An arginine on a helix of sirohydrochlorin chelatase from Oceanobacillus kapialis is the most distinctive residue of the site considered here, offering both a positive charge and a long hydrocarbon stem. This protein is the target of an 86-residue minibinder. All structures and binding outcomes that follow are computed predictions rather than measurements.

Target sequence: MKHITIIIYHGSPNEEKNKSFLRMIERLQTDLHNKVVGCFLEFGSPLWKDTWCTYSKGYQLTILPLIFLRGKHYEEDIIGKELEVNPSVNLLSPLVEDSLFRDYIQQNYRIKGPLVLAAHGSDHNTAGEALSKMARELSVSASTPCMSVLLVDKNSTNKLADFHQEFGSFSVIPFTFGKGKVYQEIKELPNTGISFHMLEPLSFNKVIERYILEKMTLKEGS

Starting binder: MDLDKLSKKQLRAVLKVAKKKLVDLDVSDELFDKAQKVQFRGMKSGFSKKDLQKRIEANFKIKKEAGILDKVLDEIESTDLDEVDV

Here is the predicted structure of the unmutated complex.
Amino acid sequence: MKHITIIIYHGSPNEEKNKSFLRMIERLQTDLHNKVVGCFLEFGSPLWKDTWCTYSKGYQLTILPLIFLRGKHYEEDIIGKELEVNPSVNLLSPLVEDSLFRDYIQQNYRIKGPLVLAAHGSDHNTAGEALSKMARELSVSASTPCMSVLLVDKNSTNKLADFHQEFGSFSVIPFTFGKGKVYQEIKELPNTGISFHMLEPLSFNKVIERYILEKMTLKEGS
Amino acid sequence: MDLDKLSKKQLRAVLKVAKKKLVDLDVSDELFDKAQKVQFRGMKSGFSKKDLQKRIEANFKIKKEAGILDKVLDEIESTDLDEVDV
């Protein structure tokens, strides 16, 4: 019985992002023993649905969703009834819930002062809680004030103003893959006159690639 | 606990361990934010030993009012403060 790692990216209308993801999958394959398959929820090929049909029988599966927070896609599009009852499937949690991912974020960013973690968010109650917990952990480890905000929270702009008034200028970690529409919406959250700067978002190289390699190497050793 | 016997580095470690205990206990956002404000308000790299002591005392007062001070003190007393990365 062969073991297959499936890595799911949402996909982007920007084809260069999709190509960059697939090139990362190719690099991961050179370093991993098990077969690695990349797929998309939208905008690219192969689609997750088709990948599931191809590999759902006859394999042990580890599924890594490259999704930051729990939400509709994780709960409805990826978690299906077939996955929940299939003992051959190991579905991994969203990235922010994974302690190894949180360690890689901490290492990647040189945190020097007040910090905001920002994401699109979702209606799922645990999405905001997971990001807030990560912000609290970073506040401890970096010895600096930290908070989190979600685009879907209509109070985010006011929360940022209060944070700025209390602690001054801050940095923002945007939980996006690259600089797209969500990144721009995060950048536009603070009111005029708020002093802040955006840190570089993750991409399909360096940090996320190393995280995946370490995560999958630990799975291959078990 | 006798804060006068601690170095500035050890006092910073006390604040860090006390804050970590709030994370471990999964306290409310209101309590965490209150403690964060008291710890970091006007923060500068040059805080005196007296300034750090005052911040610790204010944080302990907040934690006492919330009913968790004993748990926080137990954590501090069980920690090698010289090994904390501040």

The arginine, Arg136, shares its helix with Ser132, Lys133, Glu137, Ser139, Val140 and Ser141. The site continues through a loop of Ser143, Thr144 and Pro145 to Cys146 in a strand, and includes Glu166 and Phe167 on another helix. Throughout, residues numbered above 100 are the target's and the rest are the binder's.

## Step 1: D29E and Q36R

With D29E and Q36R, both in the binder's second helix, the design ranks far lower than the start. Originally, Asp29 forms a salt bridge with Arg136, while Gln36 lies against Pro145 and hydrogen-bonds to Ser139 and the backbone of Cys146. The variant cannot be placed confidently on the target. Arginine may be too long for the glutamine's niche, though the two mutations are not separated. The starting design is kept.

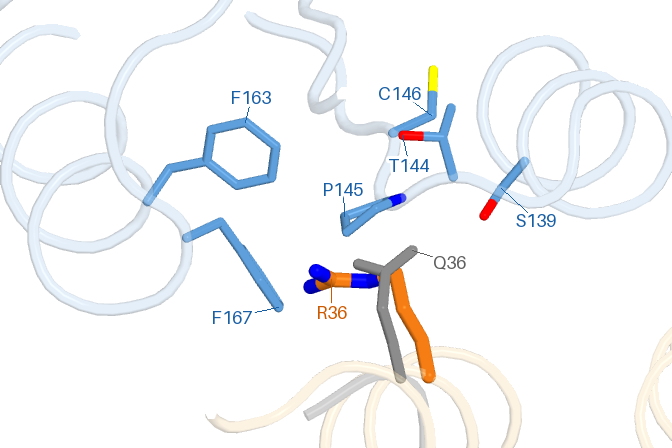
Q36R near the target's Ser139, Pro145 and Cys146, with the old side chain in gray, the new one in orange and target residues in blue. The close-ups each come from a single predicted structure, whose polar contacts are dashed; a bond that most other predictions lack is treated as absent in the text.

## Step 2: K19L and F32H

K19L in the first helix and F32H in the second give a better predicted binder. Leu19 gives up the lysine's hydrogen bond to Ser139 but stays against Val140, a natural partner for a hydrophobic side chain. His32 rests on Arg136, as the phenylalanine did. Nearby, Val27 loses its backbone hydrogen bond to Arg136, while Asp26 gains a salt bridge to that arginine and Asp29 a hydrogen bond to Ser132. Either mutation could be responsible, and both are carried forward.

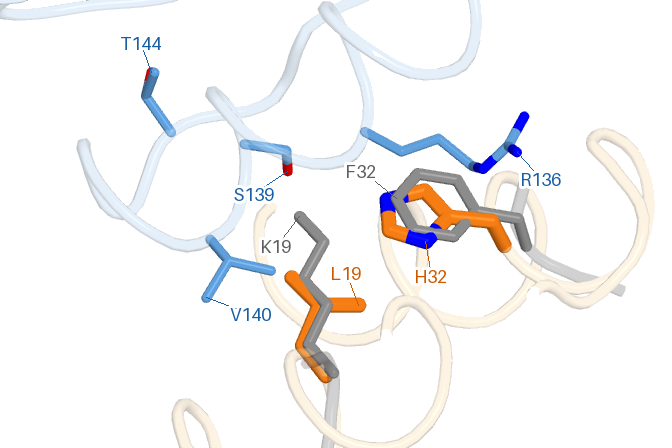
K19L and F32H beside the target's Arg136, Ser139 and Val140.

## Step 3: K20D and R41D

Introducing K20D in the first helix and R41D in the loop after the second is predicted to diminish binding sharply. Lys20 previously lies along Val140, and Arg41 forms a salt bridge with Glu166. No reliable complex emerges for the variant. Aspartate offers little hydrocarbon to cover a valine and would repel a glutamate, so both changes are plausible liabilities.

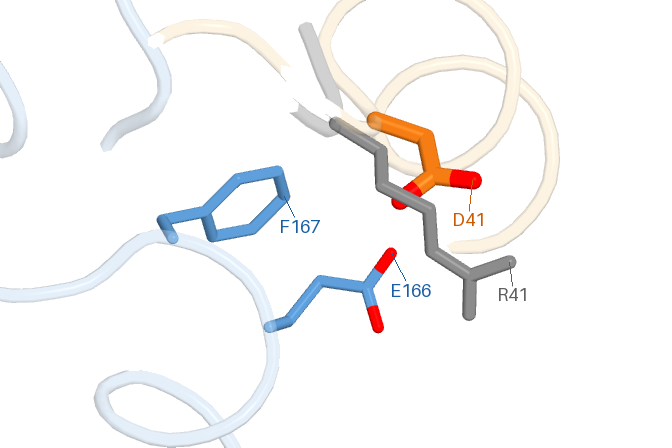
R41D near the target's Glu166 and Phe167.

## Step 4: K37E and G42Y

The variant carrying K37E in the second helix and G42Y in the following loop is far less likely to bind, by the model. In the best design so far, Lys37 leans on Glu166 and Gly42 only grazes it. The new binding arrangement is uncertain, but Glu37 would bring like charges together, and tyrosine may crowd a loop that relies on glycine's flexibility.

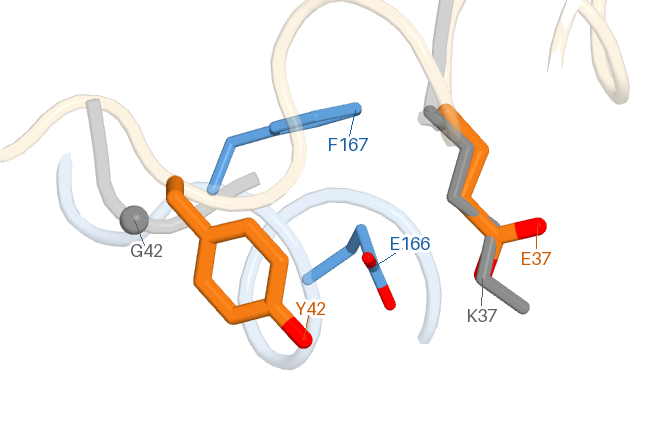
K37E and G42Y by the target's Glu166 and Phe167.

## Step 5: K63A and E65K

Two mutations in the third helix, K63A and E65K, make the design superior by the score. Neither position touches the target consistently, before or after. Elsewhere, Val23 gains contact with Glu137, but the contacts do not really explain the result, and any effect is presumably indirect. This becomes the best design so far.

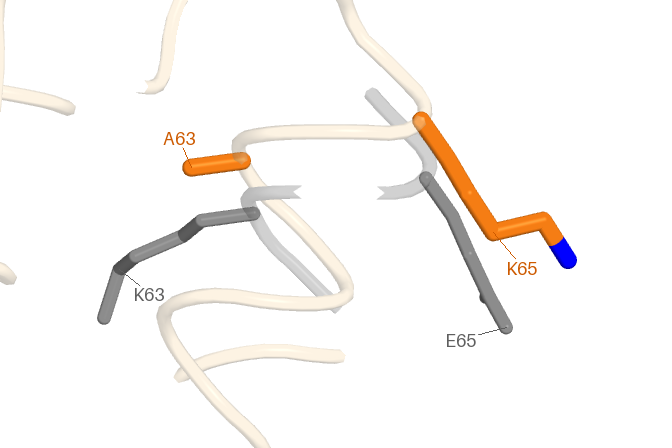
K63A and E65K, with no target residue close enough to be drawn.

## Step 6: L19S and F40D

Combining L19S in the first helix with F40D in the second yields a much poorer predicted binder. Leu19 has been covering Ser139 and Val140, and Phe40 spreading across Ser143, Thr144, Pro145 and Phe167. The model finds no convincing placement for the variant. Small polar side chains probably cannot replace this hydrophobic coverage, and burying an aspartate would carry its own cost.

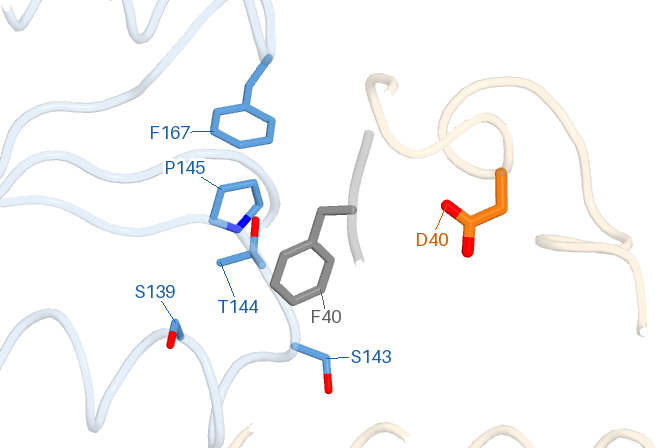
F40D, laid onto the earlier design's pose, near the target's Ser143, Thr144, Pro145 and Phe167.

## Step 7: D29E and H32F

With D29E and the reversion H32F in the second helix, the design ranks about level with the best so far. Glu29 keeps the hydrogen bond to Ser132 but loses the salt bridge to Arg136. Phe32 still rests on Arg136, though it lacks the hydrogen bond that His32 makes to Ser139 in the current best design. Gln36 bonds to that serine instead.

Neither lost contact appears essential. The result also hints that Q36R caused the trouble in step 1 and that K19L helped in step 2, although the backgrounds differ. Asp29 and His32 are retained.

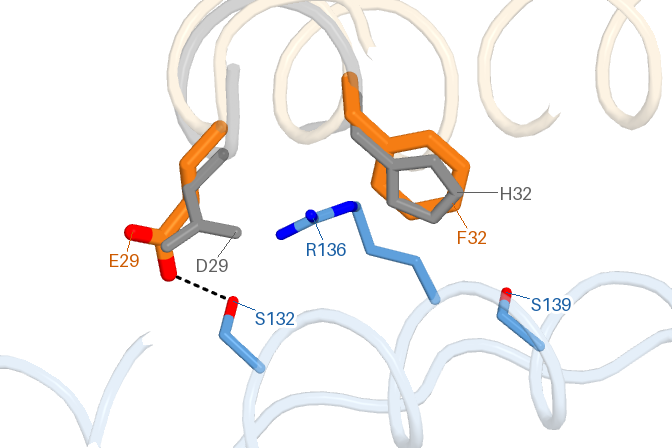
H32F and D29E alongside the target's Ser132, Arg136 and Ser139.

## Step 8: V23H and D26E

V23H in the first helix, together with D26E in the following loop, leaves the design markedly inferior by the score. Val23 sits among Arg136, Glu137 and Val140, whereas His23 leaves Val140 and reaches Lys133. Glu26 likewise pairs with Lys133, abandoning the aspartate's salt bridge to Arg136, and the Ser139 hydrogen bond passes from His32 to Gln36. The longer side chains seem to trade a close fit for less useful contacts.

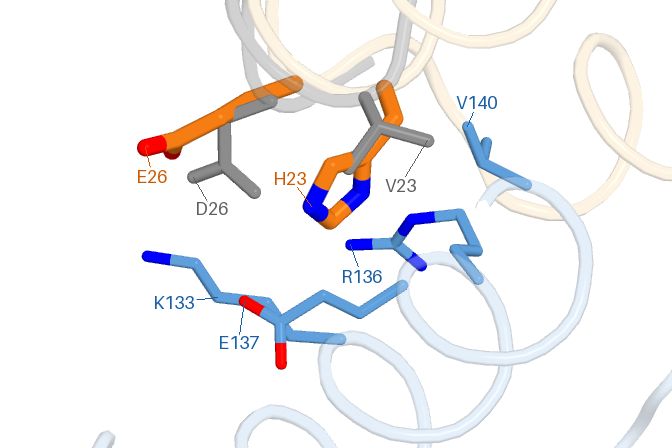
V23H and D26E among the target's Lys133, Arg136, Glu137 and Val140.

## Step 9: D26N and K37D

The design ranks much lower when it carries D26N in the first loop and K37D in the second helix. Asn26 reduces the salt bridge with Arg136 to a hydrogen bond. Where Lys37 lay against Glu166 and Phe167, Asp37 puts a negative charge close to the glutamate. Phe40 also loses Phe167, Asp29 loses its bond to Ser132, and Gln36 replaces His32 at Ser139. As in step 4, repulsion from Glu166 is a likely contributor.

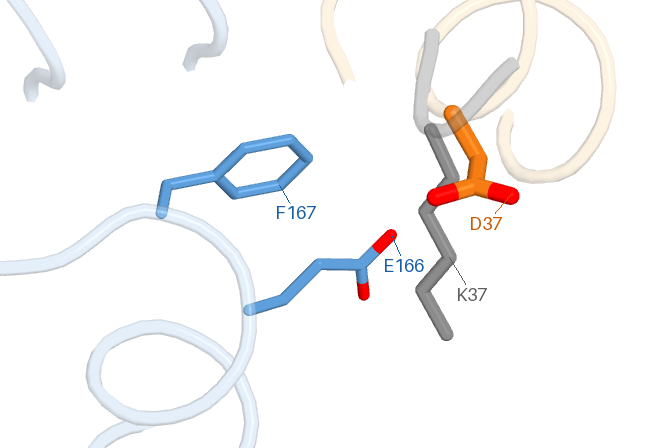
K37D next to the target's Glu166 and Phe167.

## Step 10: D29V and R41N

D29V in the second helix and R41N just beyond it are predicted to diminish binding greatly. Valine can make neither the hydrogen bond to Ser132 nor the salt bridge to Arg136, and only brushes them. Asn41 hydrogen-bonds to Glu166 but lacks the arginine's complementary charge. Val23 gains contact with Lys133, and Ser139 again switches to Gln36. Weakened polar pairing at both ends of the helix probably accounts for the drop.

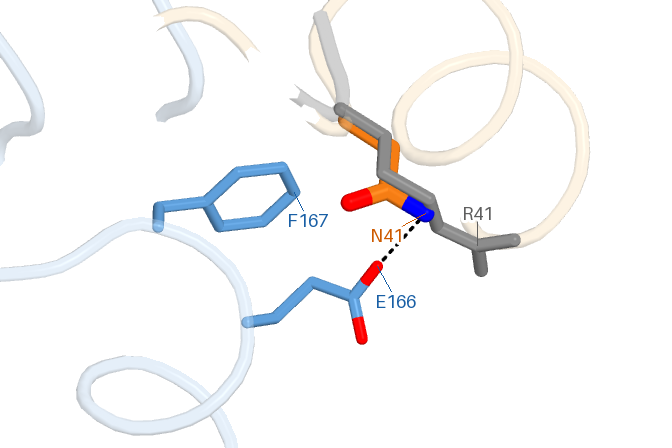
R41N facing the target's Glu166, with Phe167 nearby.

## Step 11: V23E and Q36E

Placing V23E in the first helix and Q36E in the second makes the design far less likely to bind, by the model. Val23 had nestled against Arg136, Glu137 and Val140, and Gln36 had touched Pro145 while bonding to the backbone of Cys146. The variant has no dependable modelled complex. Glu23 may be repelled by Glu137, and Glu36, though shaped like glutamine, cannot donate a hydrogen bond from its charged side chain.

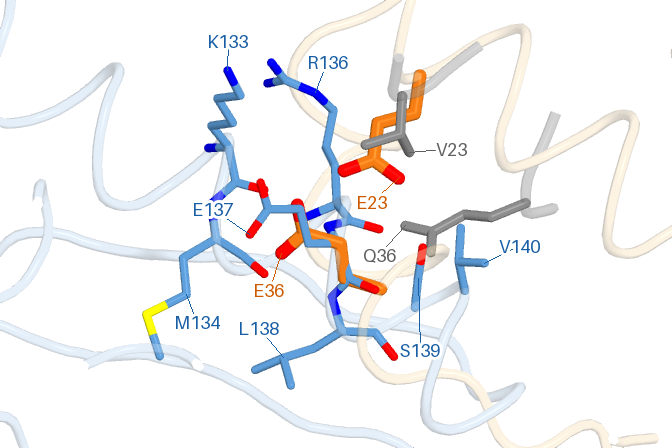
Q36E and V23E, laid onto the earlier design's pose, near the target's Arg136, Glu137, Ser139 and Val140.

## Step 12: L19G and R41K

A far poorer predicted binder results from L19G in the first helix and R41K in the second loop. Gly19 retains only a trace of the leucine's contact with Val140 and none with Ser139. Lys41, despite its charge, does not sustain the salt bridge to Glu166, perhaps because it lacks arginine's reach and forked tip. Lys20 also slips off Val140, Lys16 meets Ser141, and Gln36 takes over Ser139. Glycine may additionally destabilize the helix.

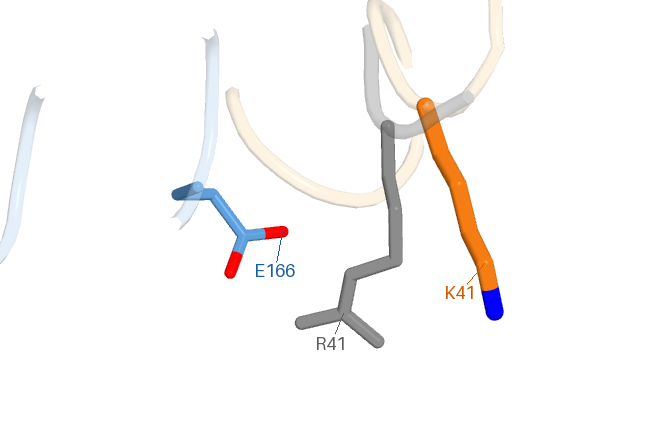
R41K near the target's Glu166.

## Step 13: V27L and D29L

The pair V27L, in the first loop, and D29L, in the second helix, ranks far lower than the best design so far. Val27 only skims Arg136, and Leu27 has no lasting contact. Leu29 loses the aspartate's bonds to Ser132 and Arg136, remaining at their fringe, while Ser139 passes to Gln36. Alongside the tolerated glutamate of step 7, this suggests that position 29 needs a polar group able to engage Ser132.

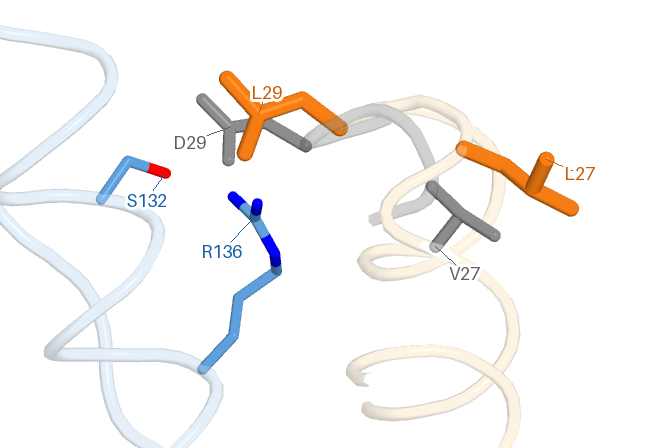
D29L and V27L by the target's Ser132 and Arg136.

## Step 14: K20F and R41L

By the score, a design with K20F in the first helix and R41L in the second loop is greatly inferior. Phe20 makes less contact with Val140 than the flexible lysine did, so greater hydrophobicity does not ensure a closer fit. Leu41 touches Glu166 but cannot pair with its charge. Lys37 picks up a salt bridge to Glu166 and Gln36 replaces His32 at Ser139, evidently without making up the loss.

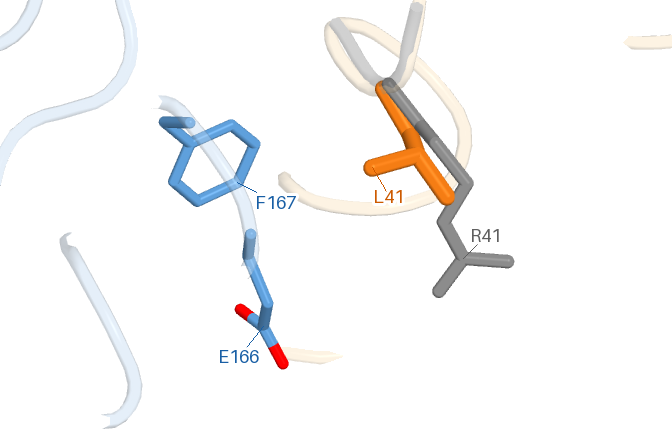
R41L beside the target's Glu166 and Phe167.

## Step 15: L15M and A35V

L15M in the first helix and A35V in the second are predicted to boost binding. Neither position has a persistent target contact in either design, and no contacts change elsewhere, so the interface offers no explanation. The new side chains might improve packing within the binder. Both mutations join the best design so far.

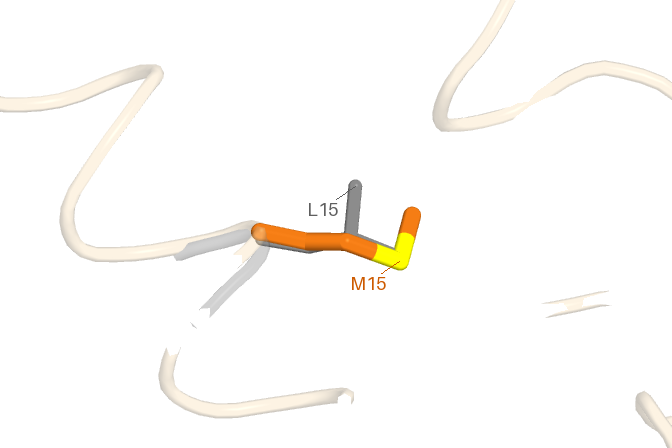
L15M, with no target residue near enough to be drawn.

## Step 16: L19H and F40V

With L19H in the first helix and F40V in the second, the design is much less likely to bind, by the model. His19 preserves the leucine's contacts with Ser139 and Val140, albeit with a more polar side chain, and Val23 gains contact with Val140. Val40, however, reaches only Pro145, leaving Ser143, Thr144 and Phe167 uncovered. Losing the broad aromatic ring is the more visible cause, though histidine may contribute.

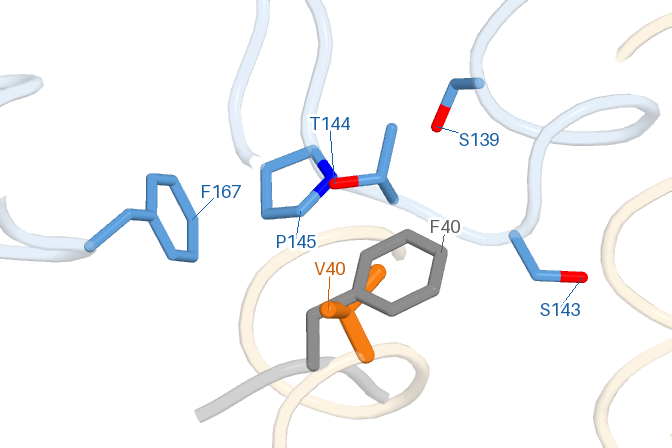
F40V opposite the target's Ser143, Thr144, Pro145 and Phe167.

## Step 17: V23M and Q36M

The design with V23M in the first helix and Q36M in the second ranks far lower. Met23 keeps contact with Glu137 but not Arg136. Met36 loses Pro145 and the hydrogen bond to the Cys146 backbone, only glancing off Ser139 and Cys146. Lys16 gains a hydrogen bond to the backbone of Ser141, but Asp26 loses its salt bridge, and Leu19 and His32 both lose Ser139. These scattered losses suggest that the binder sits less snugly.

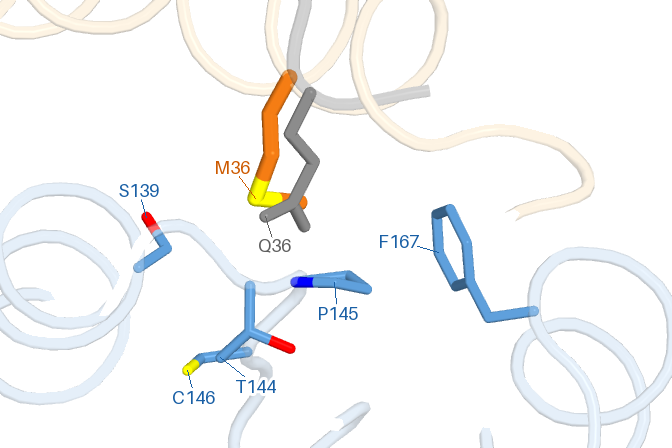
Q36M near the target's Ser139, Pro145 and Cys146.

## What the predictions favor

The best design overall comes from step 15 and carries L15M, K19L, F32H, A35V, K63A and E65K. It ranks far higher than the start, and its interface is modelled with confidence.

Final binder: MDLDKLSKKQLRAVMKVALKKLVDLDVSDELHDKVQKVQFRGMKSGFSKKDLQKRIEANFKIAKKAGILDKVLDEIESTDLDEVDV

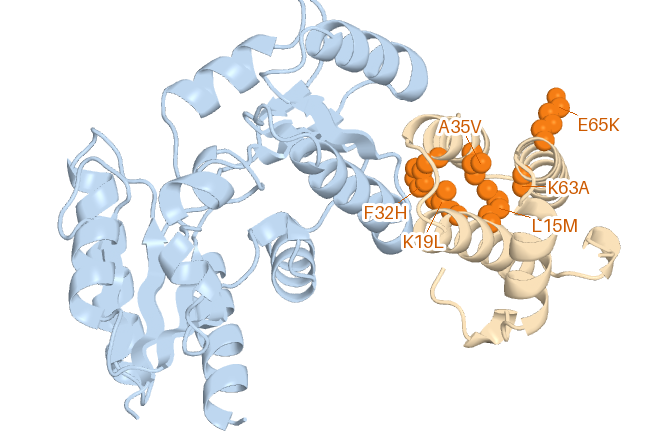
The final complex, with the target in pale blue, the binder in pale orange and the side chains that differ from the start as orange spheres.

Because mutations come in pairs, the preferences at individual positions are inferences. On the target's arginine-bearing helix, the predictions favor hydrocarbon around Val140, supplied by Leu19 and the stems of Lys16 and Lys20, with a compact Val23 against Arg136 and Glu137. Arg136 is best served by aspartate at position 26 and a flat ring, histidine or phenylalanine, at 32. Position 29 suits an acid that can bond to Ser132.

Across the rest of the site, they favor glutamine at 36 to bond with the Cys146 backbone, a large aromatic at 40 to span the Pro145 loop and Phe167, and Lys37 and Arg41 facing Glu166. The changes to avoid are acids near Glu166, small or polar replacements at 19 and 40, larger side chains at 23, hydrophobic ones at 29, and substitutes for Gln36 or Arg41, even closely related ones.